The target is a cyclophilin-like domain-containing protein from unclassified Selenomonas.

Target sequence: MKLNISQQEYTAVLEDNPATRQLMAKFPMTLEMEELNGNEKYYQFAEGFPANDEDIGQIHAGDIMLFASHYVVIFYKDFPSQYRYTRLGHIDNPKGLAEALGSGKAVVSFRK

Starting binder sequence: SLEERKKAMRDFISEVMEDVNKSSIAFFSEAEKLVAQSGFKEEGEEIISKIRKEFILLPKALFLFKNLFSQ

Computed backbone of the complex, before any changes:
């Protein structure tokens, strides 16, 4: 999978699960993602995705997760988390990711 | 029993989390249209973003409370 953010292209490895298969069926797509906590961008889908939530423990910059079946989340910092997520994938080389995403809303384009 | 009451609370929290999501989707669908039509696009979109934050923070808080009764 490829992401385009602020003229930067990233490669992400997706997990192979029901949620990622449903997500990929929506590609190509462009989302205006919202900011939360200075460490993540999120987007709420009207439909739910088939979740298999797990205790993650440690978030890493570039992690892509599903929260509460409806929120796709891209993390851009490393931190411990007490929340449960379904792992969707991760960005291979998240160098410059925080800067590319910026401090507010971020426009992220997803493609196969 | 205490365990039955804990389970009932966990189930209730799950229902509230789903209701919050459904309400938020319906709310934002109409709110974005009204803001676009009313000439308050910049201010309205900024306020909508603040409201979206509350709608994701509430399920996160509910999850923490639900987790207390899973131990």
């Amino acid at each position: 999978m490829k992401l385009n953010i602020s003229q930067q292209e990233y490669t992400a490895v997706l997990e192979d699960n029901p949620a990622t298969r449903q997500l990929m069926a929506k590609f190509p797509m462009t989302l205006e993602m919202e900011e939360l906590n200075g460490n993540e961008k999120y987007y709420q889908f009207a439909e739910g995705f088939p979740a298999n939530d797990e205790d993650i423990g440690q978030i890493h910059a570039g992690d892509i997760m599903l929260f509460a079946s409806h929120y796709v989340v891209i993390f851009y910092k490393d931190f411990p988390s007490q929340y449960r997520y379904t792992r969707l994938g991760h960005i291979d080389n998240p160098k410059g990711l925080a800067e590319a995403l910026g401090s507010g809303k971020a426009v992220v384009s997803f493609r196969k | 029993s205490l365990e039955e009451r804990k389970k009932a609370m966990r189930d209730f929290i799950s229902e509230v989390m789903e209701d919050v999501n459904k309400s938020s989707i319906a709310f934002f669908s109409e709110a974005e249209k009204l803001v676009a039509q009313s000439g308050f696009k910049e201010e309205g979109e900024e306020i909508i973003s603040k409201i979206r934050k509350e709608f994701i923070l509430l399920p996160k808080a509910l999850f923490l409370f639900k987790n207390l009764f899973s131990q």

Every structure and every verdict on binding below was computed; none was measured in an experiment.

Trial 1 made a single edit to the starting binder, P59→L, on its second helix. Variant P59→L was annotated, by prediction, as affinity-enhancing, and it became the best design so far. The old proline made only slight contact with the target's F67. The new leucine lay against both F67 and Y71, although L57 of the binder lost its contact with the target's L36. A likely reason is that leucine offered more flexible nonpolar surface to two aromatic residues.

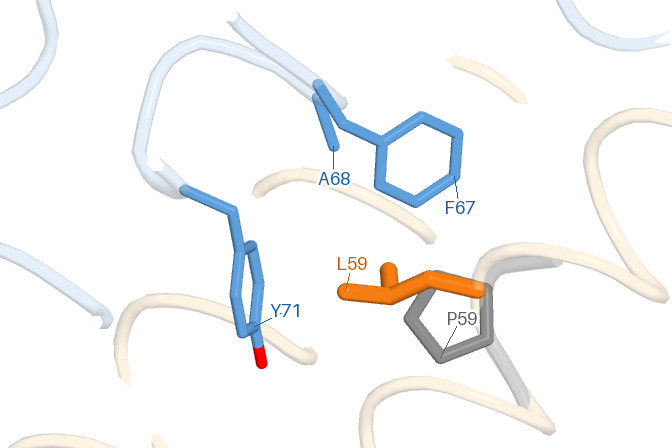
Close-up of P59→L, with the old side chain in gray, the new one in orange and the target's F67, A68 and Y71 in blue. These views use one predicted model apiece and draw its polar contacts as dashes; the discussion ignores those that don't recur across predictions.

Trial 2 combined three edits on the second helix, S49→Y/L59→H/F63→Y. In this variant, the binder's hold on the target was predicted to be far weaker, so the best design so far stayed as it was. S49 had hydrogen-bonded to the target's E34 and K105; Y49 only brushed E34 and E35. H59 kept Y71, adding a hydrogen bond to it, but gave up F67. Y63 exchanged Y83 and R84 for F67 and a hydrogen bond to D53. Elsewhere, the binder's N21 gained a hydrogen bond to H70 but lost the one to the backbone of A68, and the backbone of K53 let go of Y42. The lost polar contacts probably outweighed the new ones, but the trial could not say which edit did the damage.

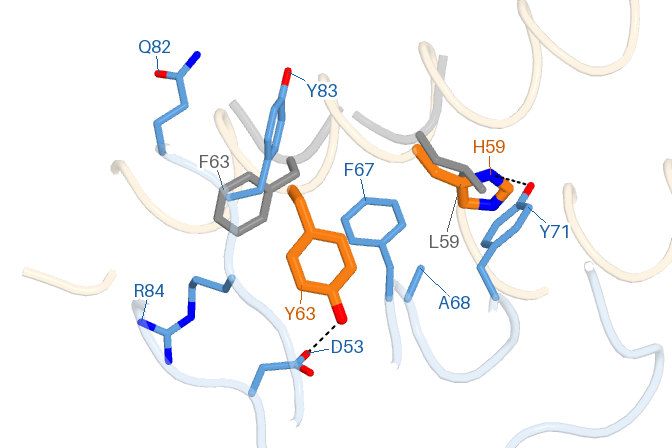
Close-up of L59→H and F63→Y, with the target's D53, F67, A68, Y71, Q82, Y83 and R84.

Trial 3 also joined three edits: M17→I on the first helix, and I56→W and K60→V on the second. With M17→I/I56→W/K60→V installed, the molecule was expected to prove a far inferior binder, and it was set aside. In the best design so far, I56 sat among the target's L36, Y42, F67 and Y71, while K60 touched L36, F67 and Y83 and hydrogen-bonded to Y85. M17 made only a light contact with A68. The variant's placement on the target was too uncertain for its new contacts to be read. K60→V did remove a charged, hydrogen-bonding side chain, which may have hurt, but the three effects could not be separated.

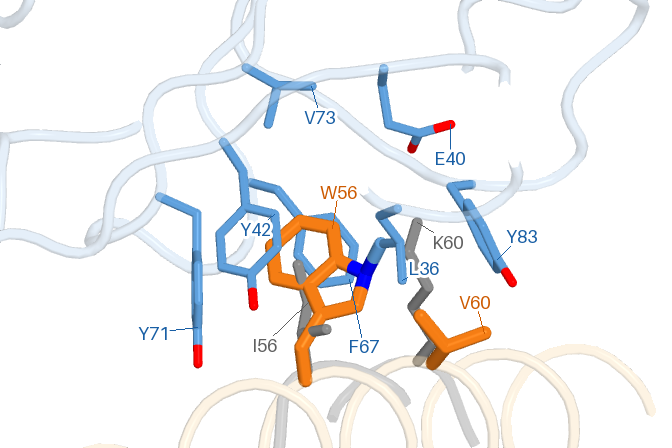
Close-up of I56→W and K60→V, with the target's L36, E40, Y42, F67, Y71, V73 and Y83.

Trial 4 returned to position 56 with one edit, I56→Y. After it, the predicted affinity for the target was higher, and this variant became the best design so far. Y56 kept all four of the isoleucine's neighbors, L36, Y42, F67 and Y71, and added a hydrogen bond to the target's E40. The binder's L57 regained L36, while L59 lost F67 but not Y71. Tyrosine seems to have suited this spot because it pairs an aromatic ring with a polar hydroxyl, and the site offers both nonpolar surface and an acid.

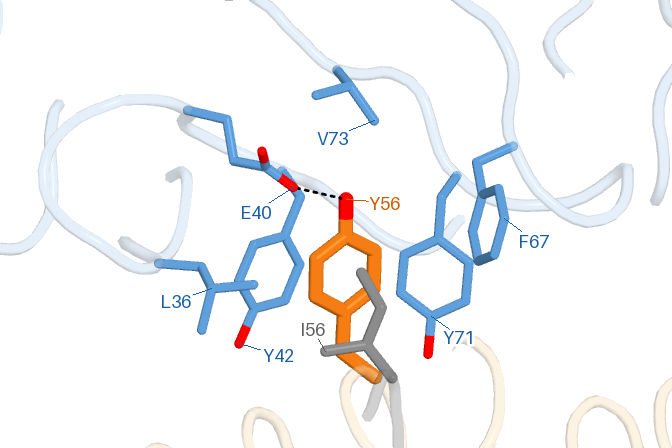
Close-up of I56→Y, with the target's L36, E40, Y42, F67, Y71 and V73.

Trial 5 tested S14→D on the first helix. Following this edit, binding to the target was predicted to be essentially unaltered, and the best design so far was kept. Neither the serine nor the aspartate held any steady contact with the target. A new negative charge with no partner close by probably had little to act on.

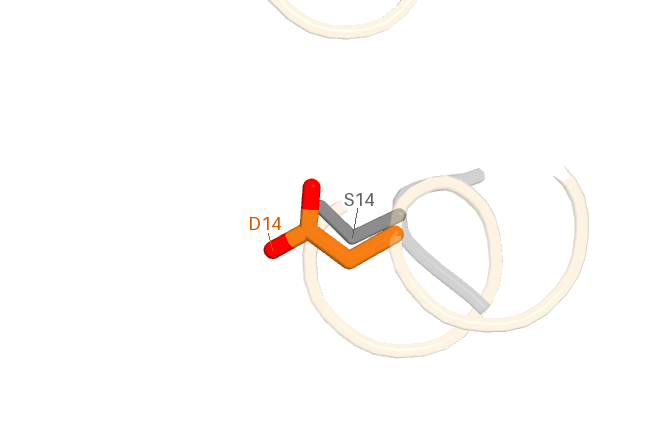
Close-up of S14→D, where no target residue is close enough to be drawn.

Trial 6 brought together D11→N and N21→Q on the first helix and F63→N on the second. Variant D11→N/N21→Q/F63→N was annotated, again by prediction, as affinity-lowering, and it was not carried forward. The whole binder shifted on the target. N21 had hydrogen-bonded to Q44 and to the backbone of A68 while resting on H70; Q21 touched Y83 instead. F63 had covered Y83 and R84, whereas N63 met S81 and Y83 and hydrogen-bonded to the backbone of P80. Position 11 had no steady contact before or after. S14 and M17 picked up Q82, but E18 lost its hydrogen bond to H70, S24 lost its own to Q44, and I25 left Q44. The new contacts apparently did not repay the old polar network, though the cause could not be pinned on one edit.

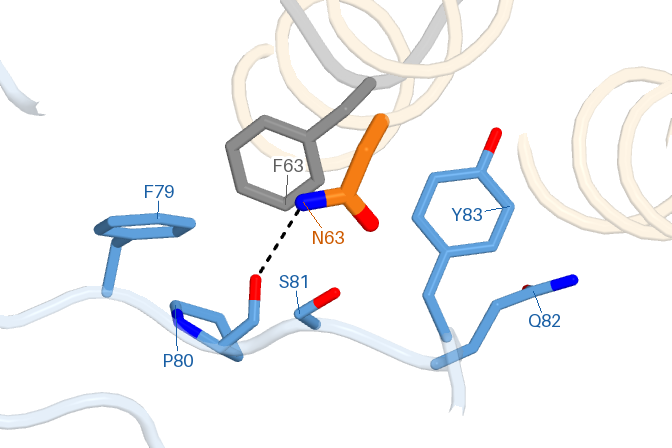
Close-up of F63→N, the old binder laid onto the new pose, with the target's F79, P80, S81, Q82 and Y83.

Trial 7 placed a tyrosine at position 21 of the first helix, N21→Y. In this variant, the binder's hold on the target was predicted to be far weaker, and the edit was dropped. Y21 looked well occupied: it lay against Q44, A46 and H70 and hydrogen-bonded to the backbone of F45 and A46. It had, however, given up the asparagine's hydrogen bonds to Q44 and to the backbone of A68, and E18 no longer hydrogen-bonded to H70. The larger aromatic side chain was perhaps a poor substitute for a small polar one here, even with more neighbors.

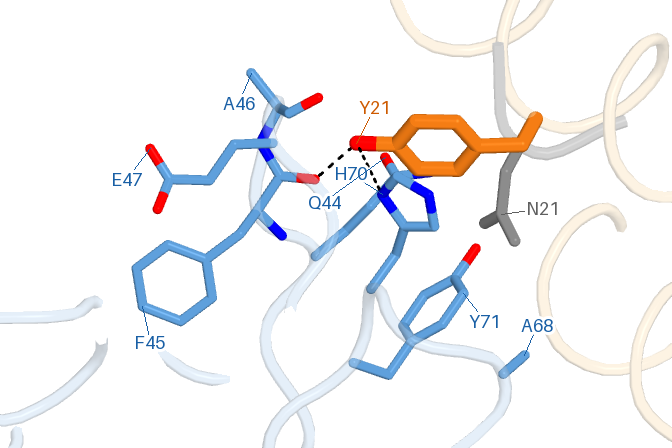
Close-up of N21→Y, with the target's Q44, F45, A46, E47, A68, H70 and Y71.

Trial 8 neutralized an acid near the start of the second helix, E45→Q. With E45→Q installed, the molecule was expected to prove an equivalent binder, so the best design so far remained in place. Both side chains made only marginal contact with the target's K105. Although glutamate and lysine carry opposite charges, the contact was probably too slight for losing that attraction to matter.

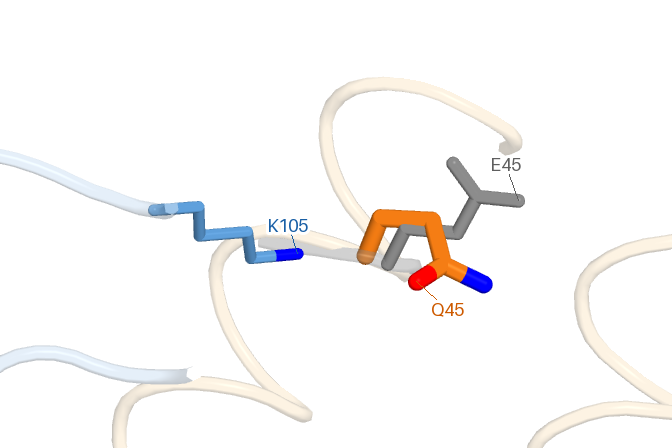
Close-up of E45→Q, with the target's K105.

Trial 9 changed the tyrosine gained earlier, Y56→K. After this edit, the predicted affinity for the target was far lower, and Y56 was retained. K56 still touched L36, Y42 and Y71 and formed a salt bridge with E40, but it lost F67. Nearby, K60 lost its contact with L36 and its hydrogen bond to Y85. Pairing with the acid evidently did not make up for the missing aromatic ring among these largely nonpolar neighbors.

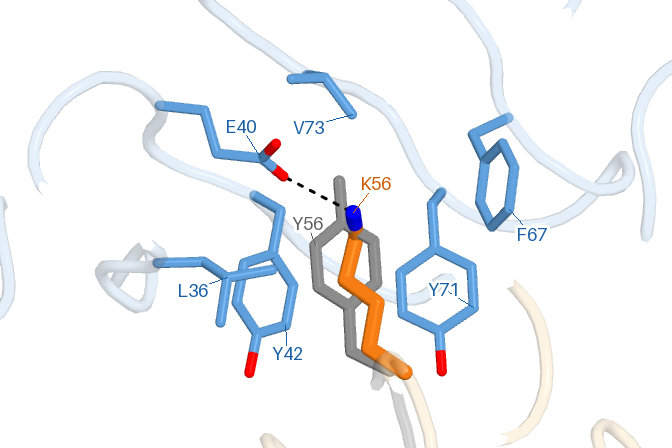
Close-up of Y56→K, with the target's L36, E40, Y42, F67, Y71 and V73.

Trial 10 edited the first helix at F28→N. Following this edit, binding to the target was predicted to be reduced, and the best design so far stood. Position 28 itself explained little, since both side chains only grazed Q44. The changes lay elsewhere: E18 lost its hydrogen bond to H70, S49 lost its own to K105, and the binder's R52 came close to K105. Two positive charges near each other repel, which may have contributed.

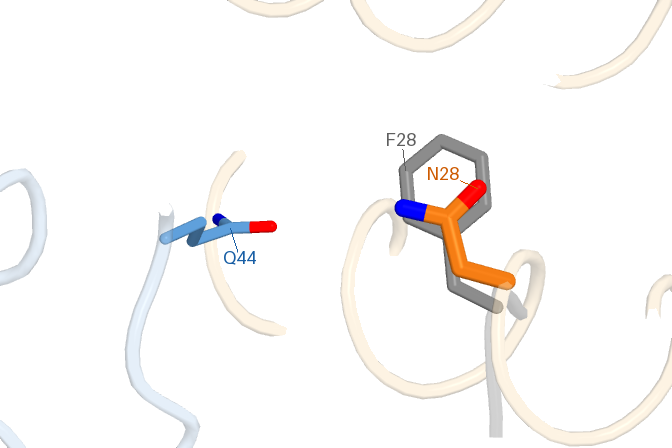
Close-up of F28→N, with the target's Q44.

Trial 11 replaced a charged residue on the second helix with a nonpolar one, K53→L. Variant K53→L was annotated as affinity-preserving, a predicted tie, and was not carried forward. K53 had rested on L36, and its backbone had hydrogen-bonded to Y42. L53 kept both contacts and added side-chain contact with Y42. The lysine's charge had no acidic partner here, which may be why a nonpolar replacement cost nothing.

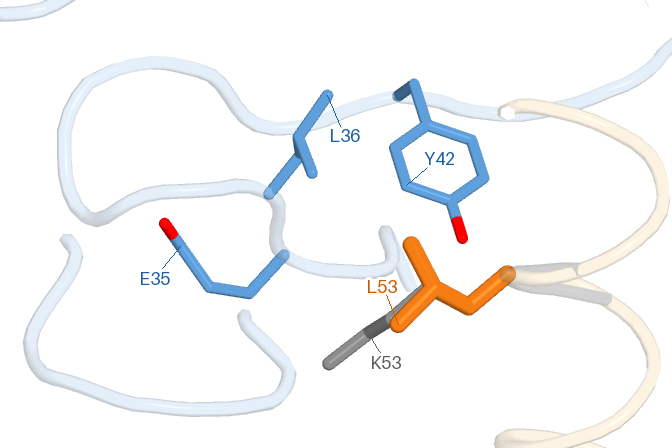
Close-up of K53→L, with the target's E35, L36 and Y42.

Trial 12 moved one residue back along the helix, to R52→Y. In this variant, the binder's hold on the target was predicted to be far weaker, so R52 stayed. Arginine and tyrosine both lay against the target's E34, so the list of contacts alone does not explain so large a drop. The plainest difference is charge: arginine is positive and suits an acid, while tyrosine is neutral.

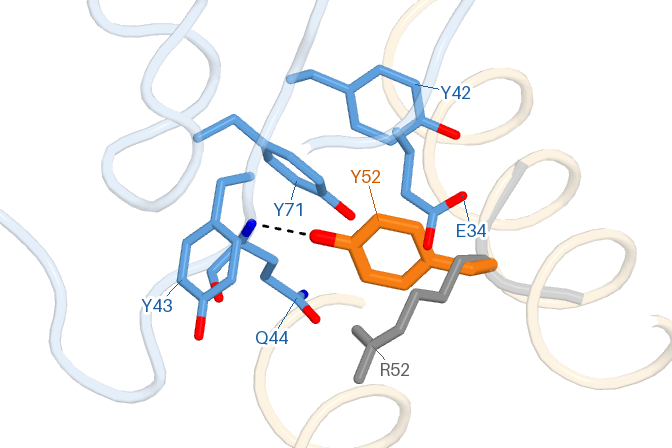
Close-up of R52→Y, with the target's E34, Y42, Y43, Q44 and Y71.

Trial 13 made a conservative swap toward the end of the second helix, L64→M. With L64→M installed, the molecule was expected to prove an equivalent binder, and the best design so far was unchanged. Leucine and methionine each touched Q82 and Y83. Both are nonpolar and similar in size, which fits the tie.

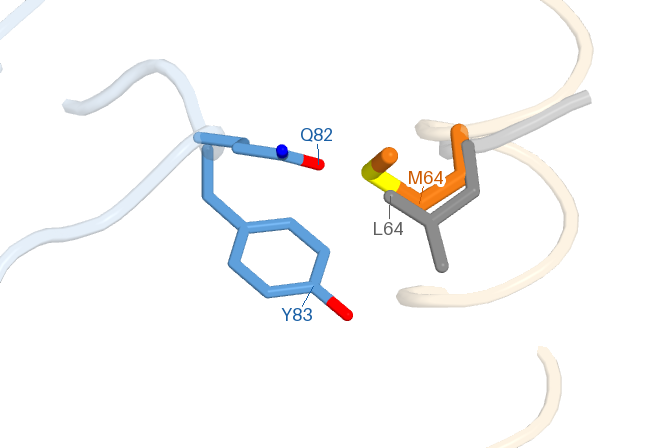
Close-up of L64→M, with the target's Q82 and Y83.

Trial 14 tested N21→Q on its own. After this edit, the predicted affinity for the target was far lower, and N21 was kept. The binder again shifted. Q21 made only faint contact with F67, Y83 and R84, and the hydrogen bonds to Q44 and the backbone of A68 were gone. E18 lost H70, S24 lost its hydrogen bond to Q44, and I25 left Q44; in exchange, S14 hydrogen-bonded to Q82, and M17 reached Q82 and Y83. Glutamine has the same amide group on a longer side chain, so the extra length was probably the problem. This single edit was enough to bring a large predicted loss, which Trial 6 could not establish.

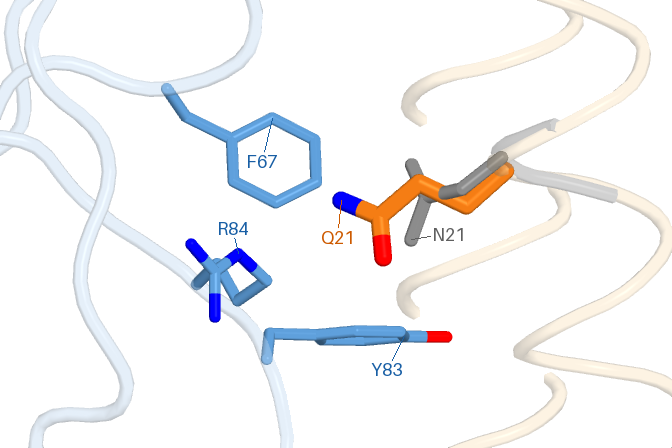
Close-up of N21→Q, the old binder laid onto the new pose, with the target's F67, Y83 and R84.

Trial 15 put an aromatic residue at position 53, K53→F. Following this edit, binding to the target was predicted to be reduced, and K53 remained. F53 kept the contact with L36 and the backbone hydrogen bond to Y42, but the neighboring L57 lost L36. The bulkier ring may have displaced L57, something the leucine of Trial 11 did not do.

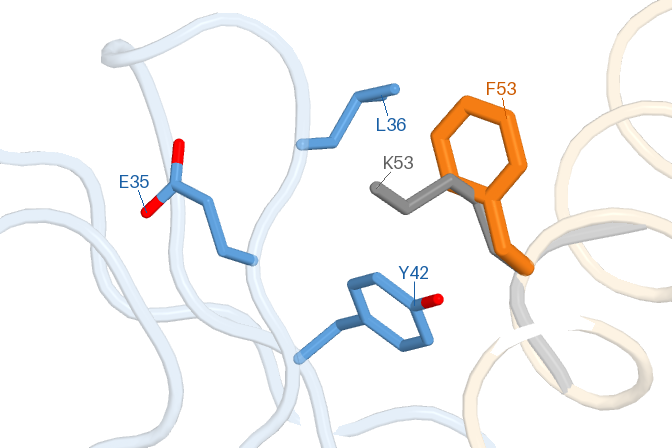
Close-up of K53→F, with the target's E35, L36 and Y42.

Trial 16 joined three edits near the end of the second helix, F63→D/L64→D/K66→W. This variant was annotated, by prediction, as affinity-enhancing, and it became the best design so far. D63 kept Y83 and R84, added F67, and formed both a salt bridge with R84 and a hydrogen bond to its backbone. D64 kept Y83 but lost Q82. W66 lay against R84, where K66 had held no steady contact. L59 also regained F67, and N67 hydrogen-bonded to the backbone of Q82. Exchanging nonpolar and positive residues for acids and an aromatic probably suited the positively charged R84, but the three edits share the credit.

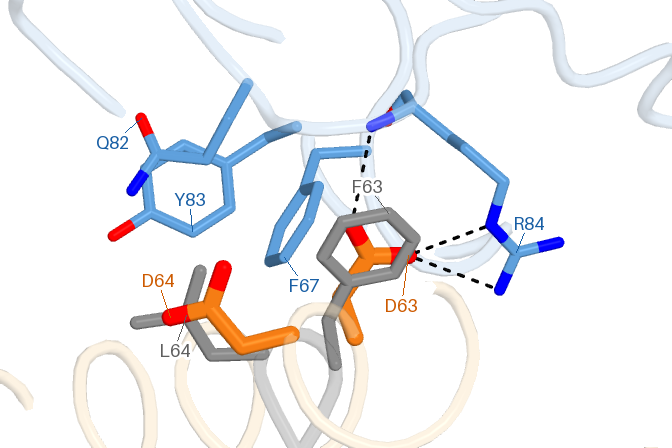
Close-up of F63→D and L64→D, with the target's F67, Q82, Y83 and R84.

Trial 17 repeated K53→L, now alongside D63, D64 and W66. In this variant, the binder's hold on the target was predicted to be essentially unchanged, and K53 was kept. L53 again rested on L36 and Y42, with its backbone hydrogen bond to Y42 intact. The swap seems to have been neutral in both settings, plausibly because the lysine's charge still had no partner.

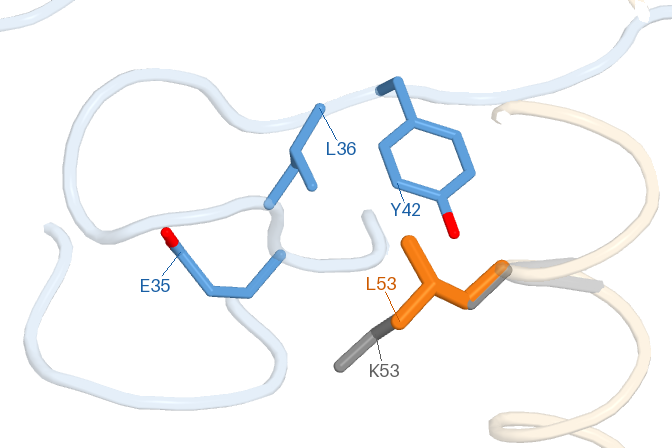
Close-up of K53→L in the newer design, with the target's E35, L36 and Y42.

Trial 18 combined E18→S on the first helix with Y56→D and K60→Y on the second. With E18→S/Y56→D/K60→Y installed, the molecule was expected to prove a far inferior binder, and it was not carried forward. Before the edits, E18 hydrogen-bonded to H70, Y56 held its four neighbors and E40, and K60 touched L36, F67 and Y83, formed a salt bridge with E40 and hydrogen-bonded to Y85. No reliable placement emerged afterward, so the new contacts are unknown. An aspartate near the acidic E40 would be expected to meet repulsion, but the edits were not tested apart.

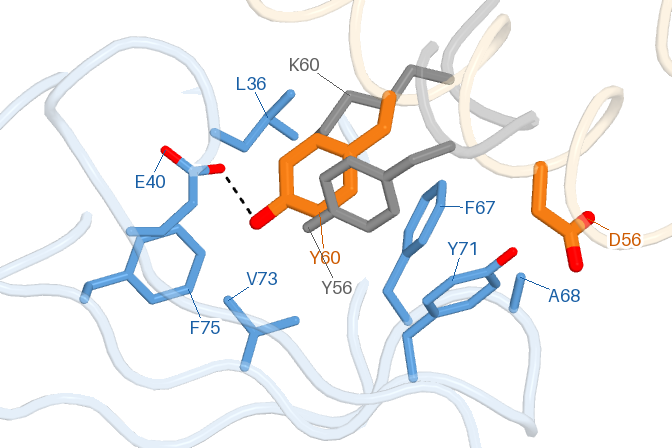
Close-up of Y56→D and K60→Y, with the target's L36, E40, F67, A68, Y71, V73 and F75.

The overall best was the design from Trial 16, which carries P59→L, I56→Y and F63→D/L64→D/K66→W. It was predicted to bind far better than the starting binder.

Final binder sequence: SLEERKKAMRDFISEVMEDVNKSSIAFFSEAEKLVAQSGFKEEGEEIISKIRKEFYLLLKALDDFWNLFSQ

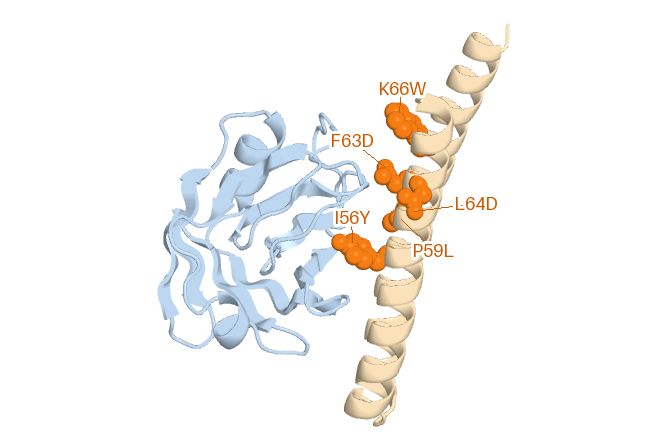
The whole final complex, target in pale blue and binder in pale orange, with the side chains that differ from the start shown as orange spheres.

For this target, the predictions favor a second helix that sets nonpolar and aromatic surface against L36, Y42, F67 and Y71. Position 56 carries much of that work: tyrosine was favored over isoleucine, and lysine fared far worse despite its salt bridge with E40. Tryptophan and aspartate there appeared only in failed combinations. Leucine was favored over proline at position 59. Position 53 accepted lysine or leucine, but not phenylalanine.

Charge appears to matter at the edges. The predictions favor a positive arginine at position 52, beside E34, and acids at 63 and 64 with tryptophan at 66, around Y83 and R84. Those last three were only tested together, so their separate worth is open. K60 and S49 make several polar contacts and look worth keeping, though they too were changed only in company.

On the first helix, the predictions favor a small polar asparagine at position 21, facing Q44, A68 and H70; both a longer amide and a bulky aromatic cost a great deal. Phenylalanine was favored over asparagine at 28, for reasons the contacts leave unclear. The hydrogen bond from E18 to H70 is worth watching, since it vanished in several of the weaker variants. Positions 14 and 45, with little or no contact, tolerated the changes tried.

What to avoid, then, is judging an edit by its number of contacts. Y21 and K56 both kept plenty of neighbors, yet the predictions counted heavily against them.